Biochemist: The target is the S1 motif domain of polyribonucleotide nucleotidyltransferase from Elusimicrobium minutum: NKIYKGKVVSIQPFGAFVELIPGKDGLLHISEIDKKRINKVEDVLKMGDIVEVKVVEIDNNGKVRLSRK

The starting nanobody, numbered sequentially, is: EVQLVESGGGVVQPGGSLRLSCAASGFTSRKDINYWYRQAAGIERELIASILPDGSTHYVDSVKGRFTISRDNSENTMYLQMNSLRAEDTGLYYCAREGSYSWFSRPRSADEYPYWGQGTLVTVSS

Computed backbone of the complex, before any changes:
Amino acid sequence: NKIYKGKVVSIQPFGAFVELIPGKDGLLHISEIDKKRINKVEDVLKMGDIVEVKVVEIDNNGKVRLSRK
Amino acid sequence: EVQLVESGGGVVQPGGSLRLSCAASGFTSRKDINYWYRQAAGIERELIASILPDGSTHYVDSVKGRFTISRDNSENTMYLQMNSLRAEDTGLYYCAREGSYSWFSRPRSADEYPYWGQGTLVTVSS
């Protein structure tokens, strides 16, 4: 469970895409942003923010799941 | 081909219940996040519920405690159990499924965001 620094490159209602290395993104789902429940992603994240995240899963299709909890 | 089809909408009295269904076909991954959105007249679509592959869920404040998102064992069908319905819950309800993205490519367009169904109408009227 390594911590990575990534940059927020997309904000969506369901979460944020976070670039871990150039061109390589993972999804930080709204339920994974904080232990406290978040109503809207844009209340706590902005485009370009640097965030510390863990990679919690990589699925069979190469989707990368991230968490900040 | 990828397809999502909602059903179960209808007319219900305030305080009533409905169960919406979403049948999915053409998807190759059972580890996608599934969503319910709704859209009232004159308002943009609102994300209201998510269910993650591990079964964990997220709800917006306006429906938390009243609505329950769930998924069958096959992950081909998703549901939204709606209880204690209110007039403000009236709207077109869409199921959605996590769109394509991968470690090797970033989402670039609306087509790479959640896939959408055509919606099912819920009317809560006295």

Structural biologist: Every structure and effect on binding here is computed, not measured.

Biochemist: Binder Glu98 forms salt bridges with target Lys63 and Arg65. What happens with Glu98 to Asp?

Structural biologist: Predicted binding stays level, so the starting design remains our reference. Asp keeps only the Lys63 bridge, presumably through shorter reach.

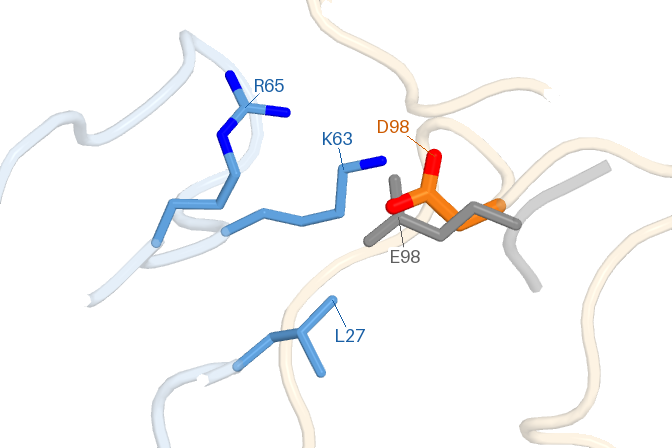
Binder Glu98 to Asp, old side chain gray and new orange, with target Leu27, Lys63 and Arg65 in blue. Dashes in these pictures mark polar contacts in a single prediction; the text follows the consensus of the predictions, so the two can differ.

Biochemist: Binder Tyr101 touches target Phe17, Leu27 and Lys63, and hydrogen-bonds to Arg65 and the Val64 backbone. Is binding worse after Tyr101 to Trp?

Structural biologist: No, it is predicted to improve, and this becomes the reference. Trp trades those bonds for a backbone bond to Lys63 and adds packing against target Gly26 and Val64. Its larger ring probably covers this nonpolar patch better.

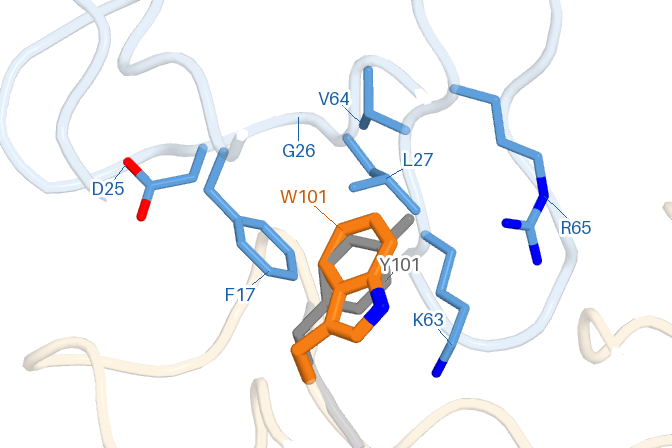
Binder Tyr101 to Trp, with target Phe17, Leu27, Lys63 and Val64.

Biochemist: Binder Phe104 rests on target Gly62. Which way would Phe104 to Asp move binding?

Structural biologist: Probably nowhere; the prediction is flat, so Phe stays. A new salt bridge to target Lys24 may be offset by binder Trp103 losing some packing.

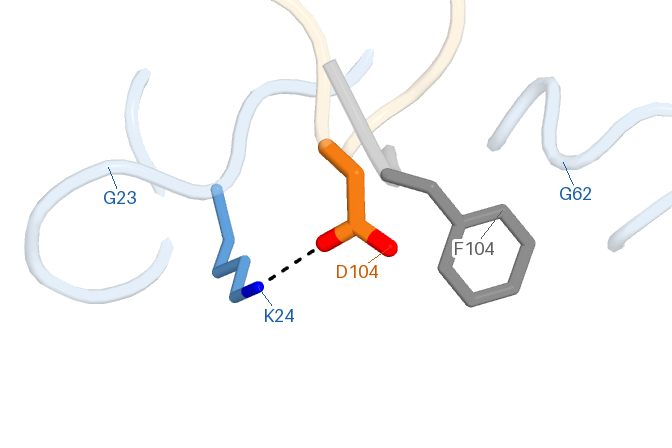
Binder Phe104 to Asp, with target Lys24 and Gly62.

Biochemist: Binder Pro53 grazes target Arg65, and binder Tyr59 hydrogen-bonds through its backbone to target Arg37. Would Pro53 to Ser with Tyr59 to His beat the reference?

Structural biologist: The prediction says yes, and both carry forward. His keeps the backbone bond, Ser brushes target Glu57, and binder Lys31 gains packing against target Glu57 and Asp59. Neither substitution's own contacts explain the gain.

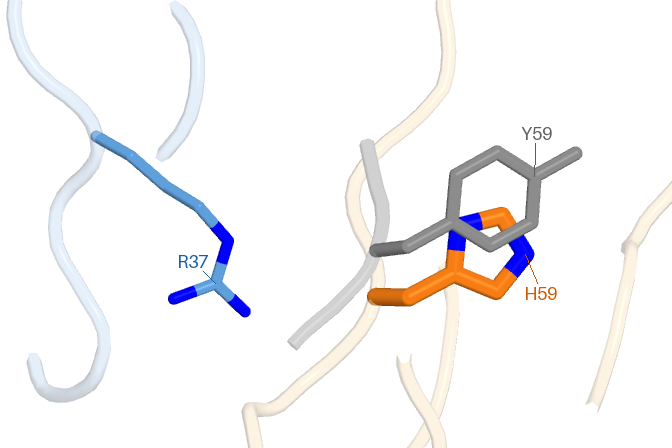
Binder Tyr59 to His, with target Arg37.

Biochemist: Binder Leu52 touches target His29, binder His58 meets target Ile30, Ser31 and Ile38, and binder Trp101 covers the target's Phe17 patch. Do Leu52 to Phe, His58 to Tyr and Trp101 to Tyr together favor binding?

Structural biologist: They strongly disfavor predicted binding. No reliable pose emerges, so contacts cannot explain it, though reverting position 101 plausibly contributes.

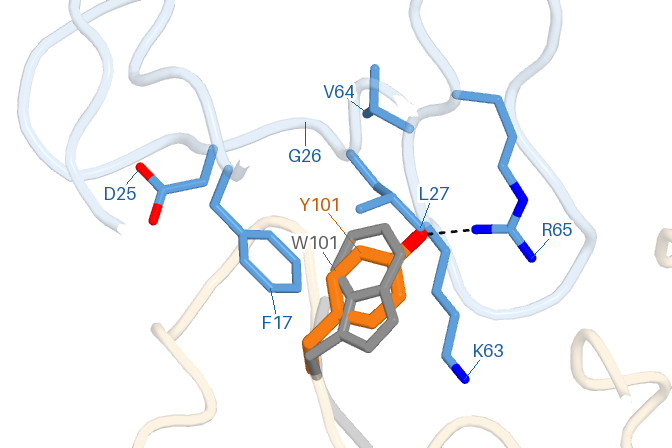
Binder Trp101 to Tyr, with target Phe17, Leu27 and Lys63.

Biochemist: Binder Ser50 and His59 hydrogen-bond to target His29 and Arg37 respectively, while binder Trp103 lies against target Leu20, Ile21, Lys24, Asp25 and Val64. Do Ser50 to Tyr, His59 to Trp and Trp103 to Met weaken the interaction?

Structural biologist: Yes, as modelled. Tyr packs against His29 without the hydrogen bond, the backbone bond to Arg37 disappears, and Met misses Leu20 and Ile21. Any of these losses could matter.

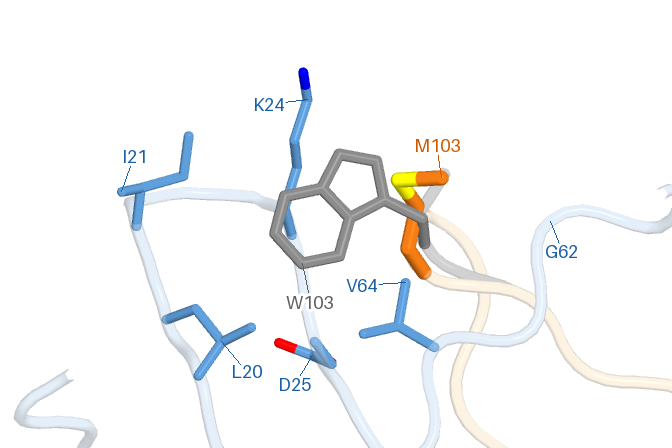
Binder Trp103 to Met, with target Leu20, Ile21 and Val64.

Biochemist: Binder Trp101 covers target Phe17 and Leu27, and binder Ser102 touches target Gly62. What happens with Trp101 to Val plus Ser102 to Gly?

Structural biologist: Predicted binding deteriorates sharply, with no dependable pose. Val may be too small for the patch, and Gly may loosen the loop.

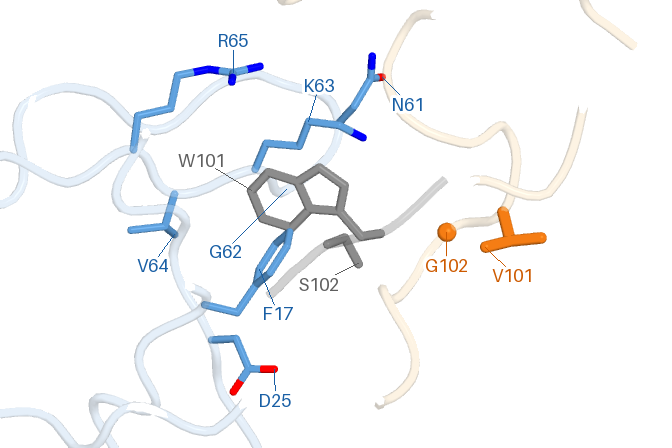
Binder Trp101 to Val and Ser102 to Gly, laid onto the earlier pose, with target Phe17 and Gly62.

Biochemist: Binder Ser53 only brushes target Glu57. Is binding worse after Ser53 to Gly?

Structural biologist: No, it is computed to be about the same, and Ser stays. Gly makes no lasting contact, suggesting the Ser side chain contributes little.

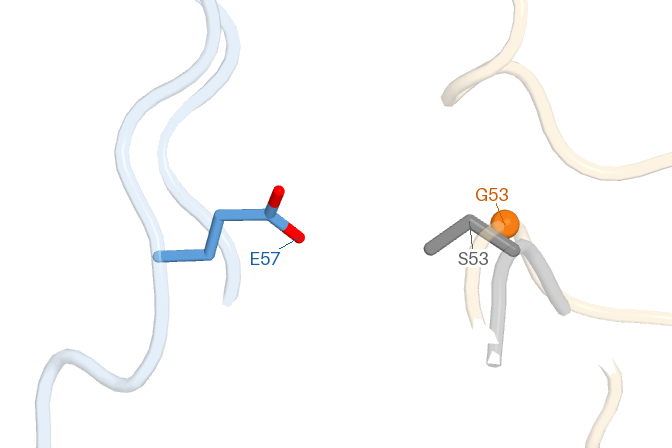
Binder Ser53 to Gly, with target Glu57.

Biochemist: Binder Ser100 and Ala110 graze target Lys63 and Gln12 respectively, and binder Pro114 has no stable contact. Where would Ser100 to Pro, Ala110 to Leu and Pro114 to Tyr move binding?

Structural biologist: Upward, by prediction, making this the reference. Pro still grazes Lys63 and Leu has no steady partner, but Tyr packs against target Phe14, while binder Tyr113 gains hydrogen bonds to target Ser10 and Gln12. Aromatic packing and a stiffer loop may both help.

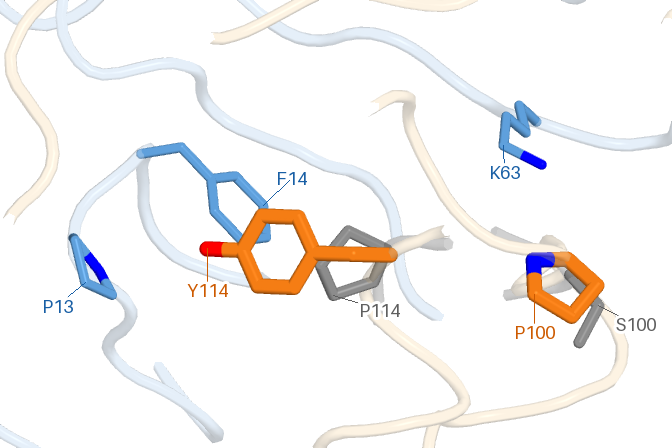
Binder Pro114 to Tyr and Ser100 to Pro, with target Phe14 and Lys63.

Biochemist: Binder Arg30 lacks a steady partner, binder His59 bonds to target Arg37, and binder Phe104 now skims target Lys24. Do Arg30 to Ser, His59 to Tyr and Phe104 to Asp favor binding?

Structural biologist: They heavily disfavor it in the model. The pose shifts, position 59 loses its bond, and binder Lys31 loses packing and its backbone bond to target Arg65. Ser and Asp find no partners, and the damage may reflect the overall shift.

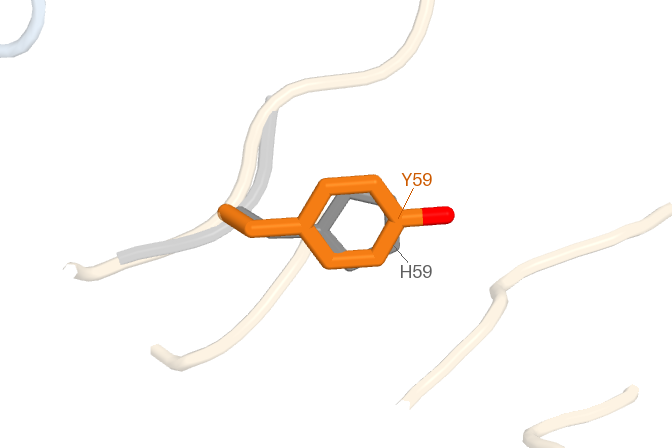
Binder His59 to Tyr, with the old binder laid onto the new pose.

Biochemist: Binder Glu98 touches target Lys63 and pairs with Arg65, while binder Pro107 rests on target Phe17. Do Glu98 to Tyr and Pro107 to Phe weaken the interaction?

Structural biologist: Yes, severely, according to the prediction, which cannot place the binder confidently. Lost charge pairing or crowding by the rings could be responsible.

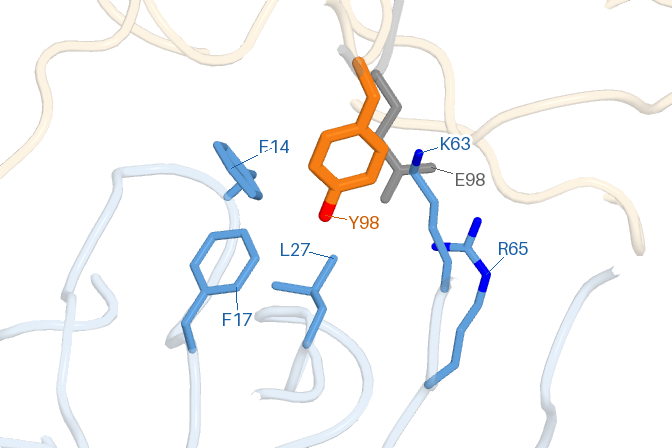
Binder Glu98 to Tyr, laid onto the earlier pose, with target Lys63 and Arg65.

Biochemist: Binder Ser102 and Tyr114 touch target Gly62 and Phe14 respectively. What happens with Ser102 to Gly plus Tyr114 to Trp?

Structural biologist: Expected binding falls steeply. Trp still meets Phe14, but Gly hardly reaches Gly62, and binder Trp101 loses its backbone bond to target Lys63. A floppier loop is one possible cause.

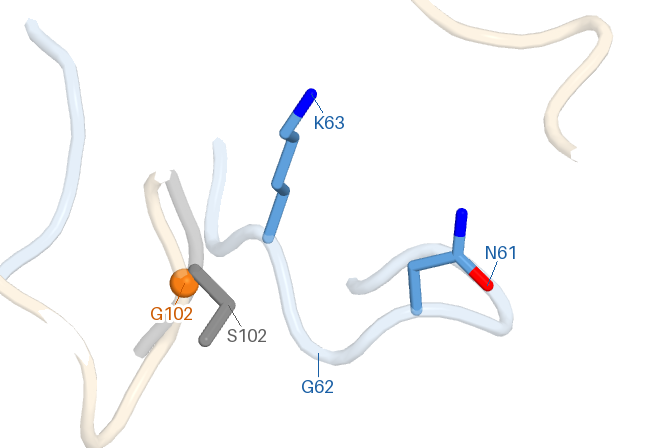
Binder Ser102 to Gly, with target Gly62 and Lys63.

Biochemist: Binder Ser29 grazes target Asn61, binder Leu52 touches target His29, and binder Glu98 pairs with target Arg65. Is the mutant with Ser29 to Gly, Leu52 to Val and Glu98 to Asp worse?

Structural biologist: Yes, it is predicted to bind worse. Val and Asp preserve their contacts and Gly remains peripheral, so the cause is unclear, although binder Asp61 loses contacts with target Asn39.

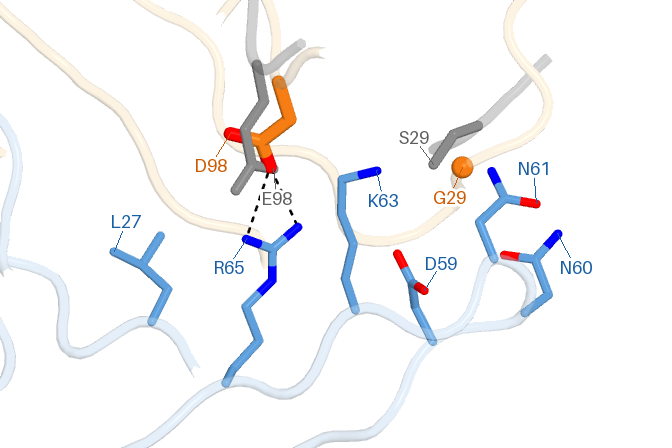
Binder Glu98 to Asp and Ser29 to Gly, with target Asn61, Lys63 and Arg65.

Biochemist: Binder Tyr35 and Tyr114 both touch target Phe14, and binder Ser102 meets target Gly62. Would Tyr35 to Arg, Ser102 to Ala and Tyr114 to Ser beat the reference?

Structural biologist: No, the mutant is predicted to fall far short, without a trustworthy pose. Stripping aromatic partners from Phe14 is a plausible reason.

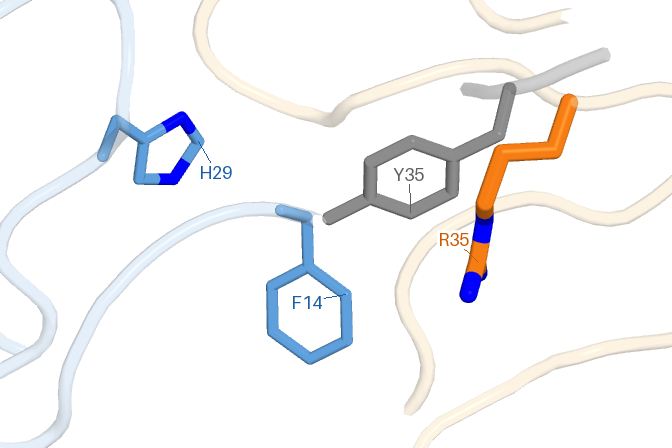
Binder Tyr35 to Arg, with target Phe14 and His29.

Biochemist: Binder His59 bonds to target Arg37, and binder Tyr114 lies against target Phe14. Do His59 to Glu and Tyr114 to Lys favor binding?

Structural biologist: They disfavor computed binding. Both contacts persist, but binder Tyr113 loses its hydrogen bond to target Gln12. Flexible Lys may support that neighbor less well than a ring.

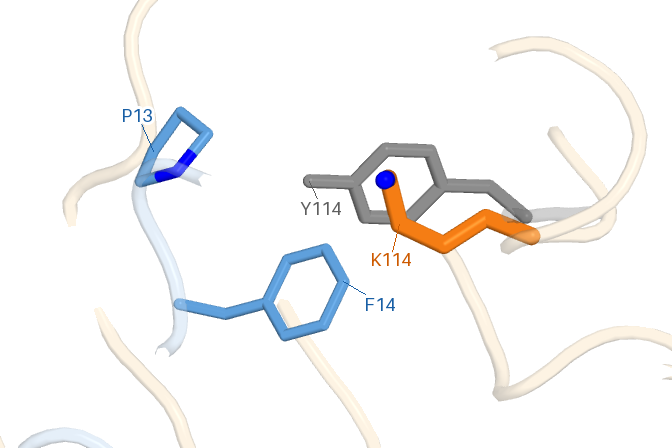
Binder Tyr114 to Lys, with target Pro13 and Phe14.

Biochemist: Binder Trp101 and Trp103 cover the target's Phe17 and Leu20 patches, while binder Phe104 skims target Lys24. Do Trp101 to Tyr, Trp103 to Phe and Phe104 to Gly weaken the interaction?

Structural biologist: Yes, the modelled loss is large and the pose uncertain. Smaller rings on a more flexible loop may anchor poorly.

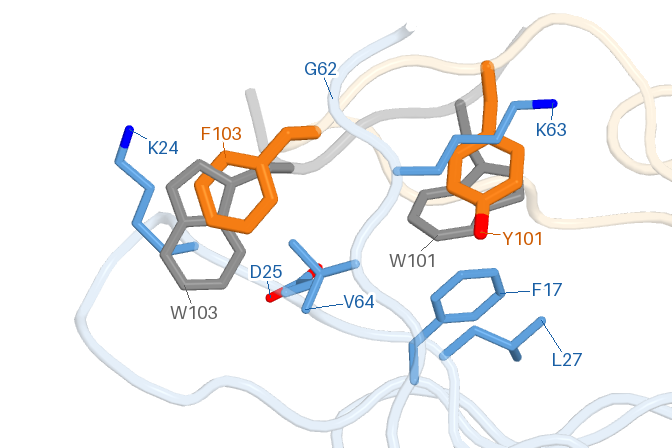
Binder Trp103 to Phe and Trp101 to Tyr, with target Phe17, Lys24 and Leu27.

Biochemist: Binder Ile33, Trp101 and Ser102 sit against target His29, the Phe17 patch and Gly62 respectively. What happens with Ile33 to Thr, Trp101 to Leu and Ser102 to Thr?

Structural biologist: Predicted binding deteriorates greatly. In the binder, Thr33 makes only glancing contact, Leu101 and Thr102 disengage, and Trp103 loses packing. The loop's residues seem to depend on one another.

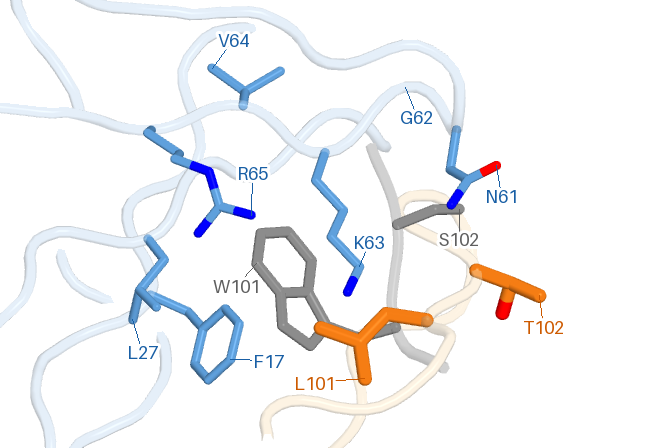
Binder Trp101 to Leu and Ser102 to Thr, with target Phe17, Leu27 and Gly62.

Biochemist: Binder Trp101 reaches target Phe17, Leu27 and Lys63, and binder Trp103 reaches target Leu20 and Ile21. Is binding worse after just Trp101 to Tyr and Trp103 to Phe?

Structural biologist: Yes, far worse in the prediction. Tyr hydrogen-bonds to target Arg65 but loses Leu27, and Phe misses Leu20 and Ile21. Being aromatic is apparently not enough, and ring size probably matters.

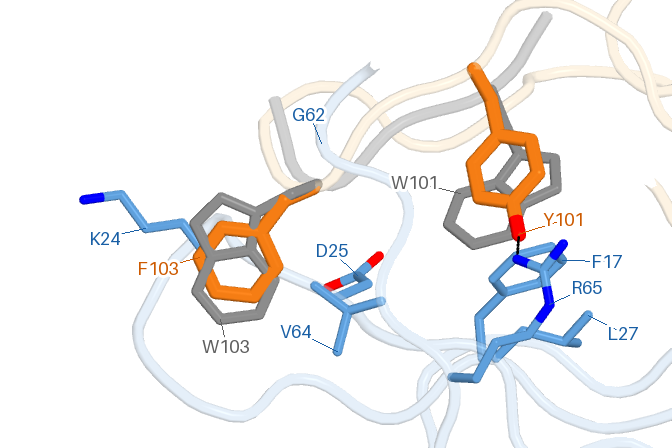
Binder Trp103 to Phe and Trp101 to Tyr, with target Phe17, Val64 and Arg65.

Biochemist: Which design is best overall?

Structural biologist: The one carrying Pro53 to Ser, Tyr59 to His, Ser100 to Pro, Tyr101 to Trp, Ala110 to Leu and Pro114 to Tyr. It is predicted to bind far better than the start, with moderate confidence in its interface: EVQLVESGGGVVQPGGSLRLSCAASGFTSRKDINYWYRQAAGIERELIASILSDGSTHHVDSVKGRFTISRDNSENTMYLQMNSLRAEDTGLYYCAREGPWSWFSRPRSLDEYYYWGQGTLVTVSS

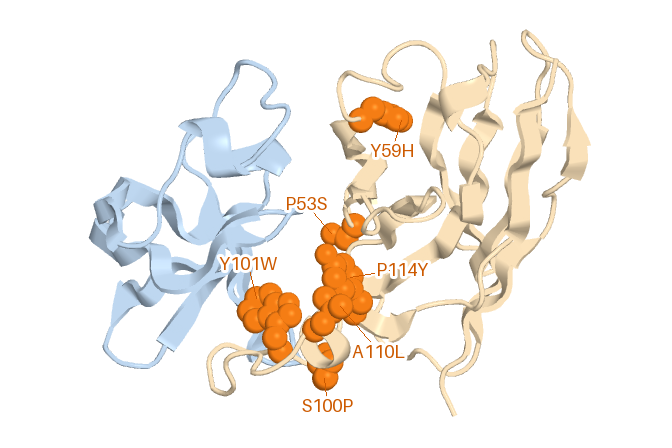
The final complex, target pale blue and binder pale orange, with changed side chains as orange spheres.

Biochemist: What does this target want from a binder?

Structural biologist: The predictions favor large aromatics in the binder's CDR3 loop. Trp101, against target Phe17, Leu27 and Lys63, is the only gain traced to a single substitution. Combined substitutions suggest keeping binder Trp103 against target Leu20 and Ile21, binder Ser102 between the tryptophans, and binder Tyr35 and Tyr114 around target Phe14.

Around that core, the favored design pairs binder Glu98 with target Arg65, binder Lys31 with target Glu57, binder Asp61 with target Arg37, and binder Arg106 with target Glu19 and Asp25. Taken singly, Gly53, Asp98 and Asp104 in the binder appear tolerated without helping. The predictions argue against combinations that shrink the tryptophans, replace the serine between them, or take aromatic rings away from target Phe14.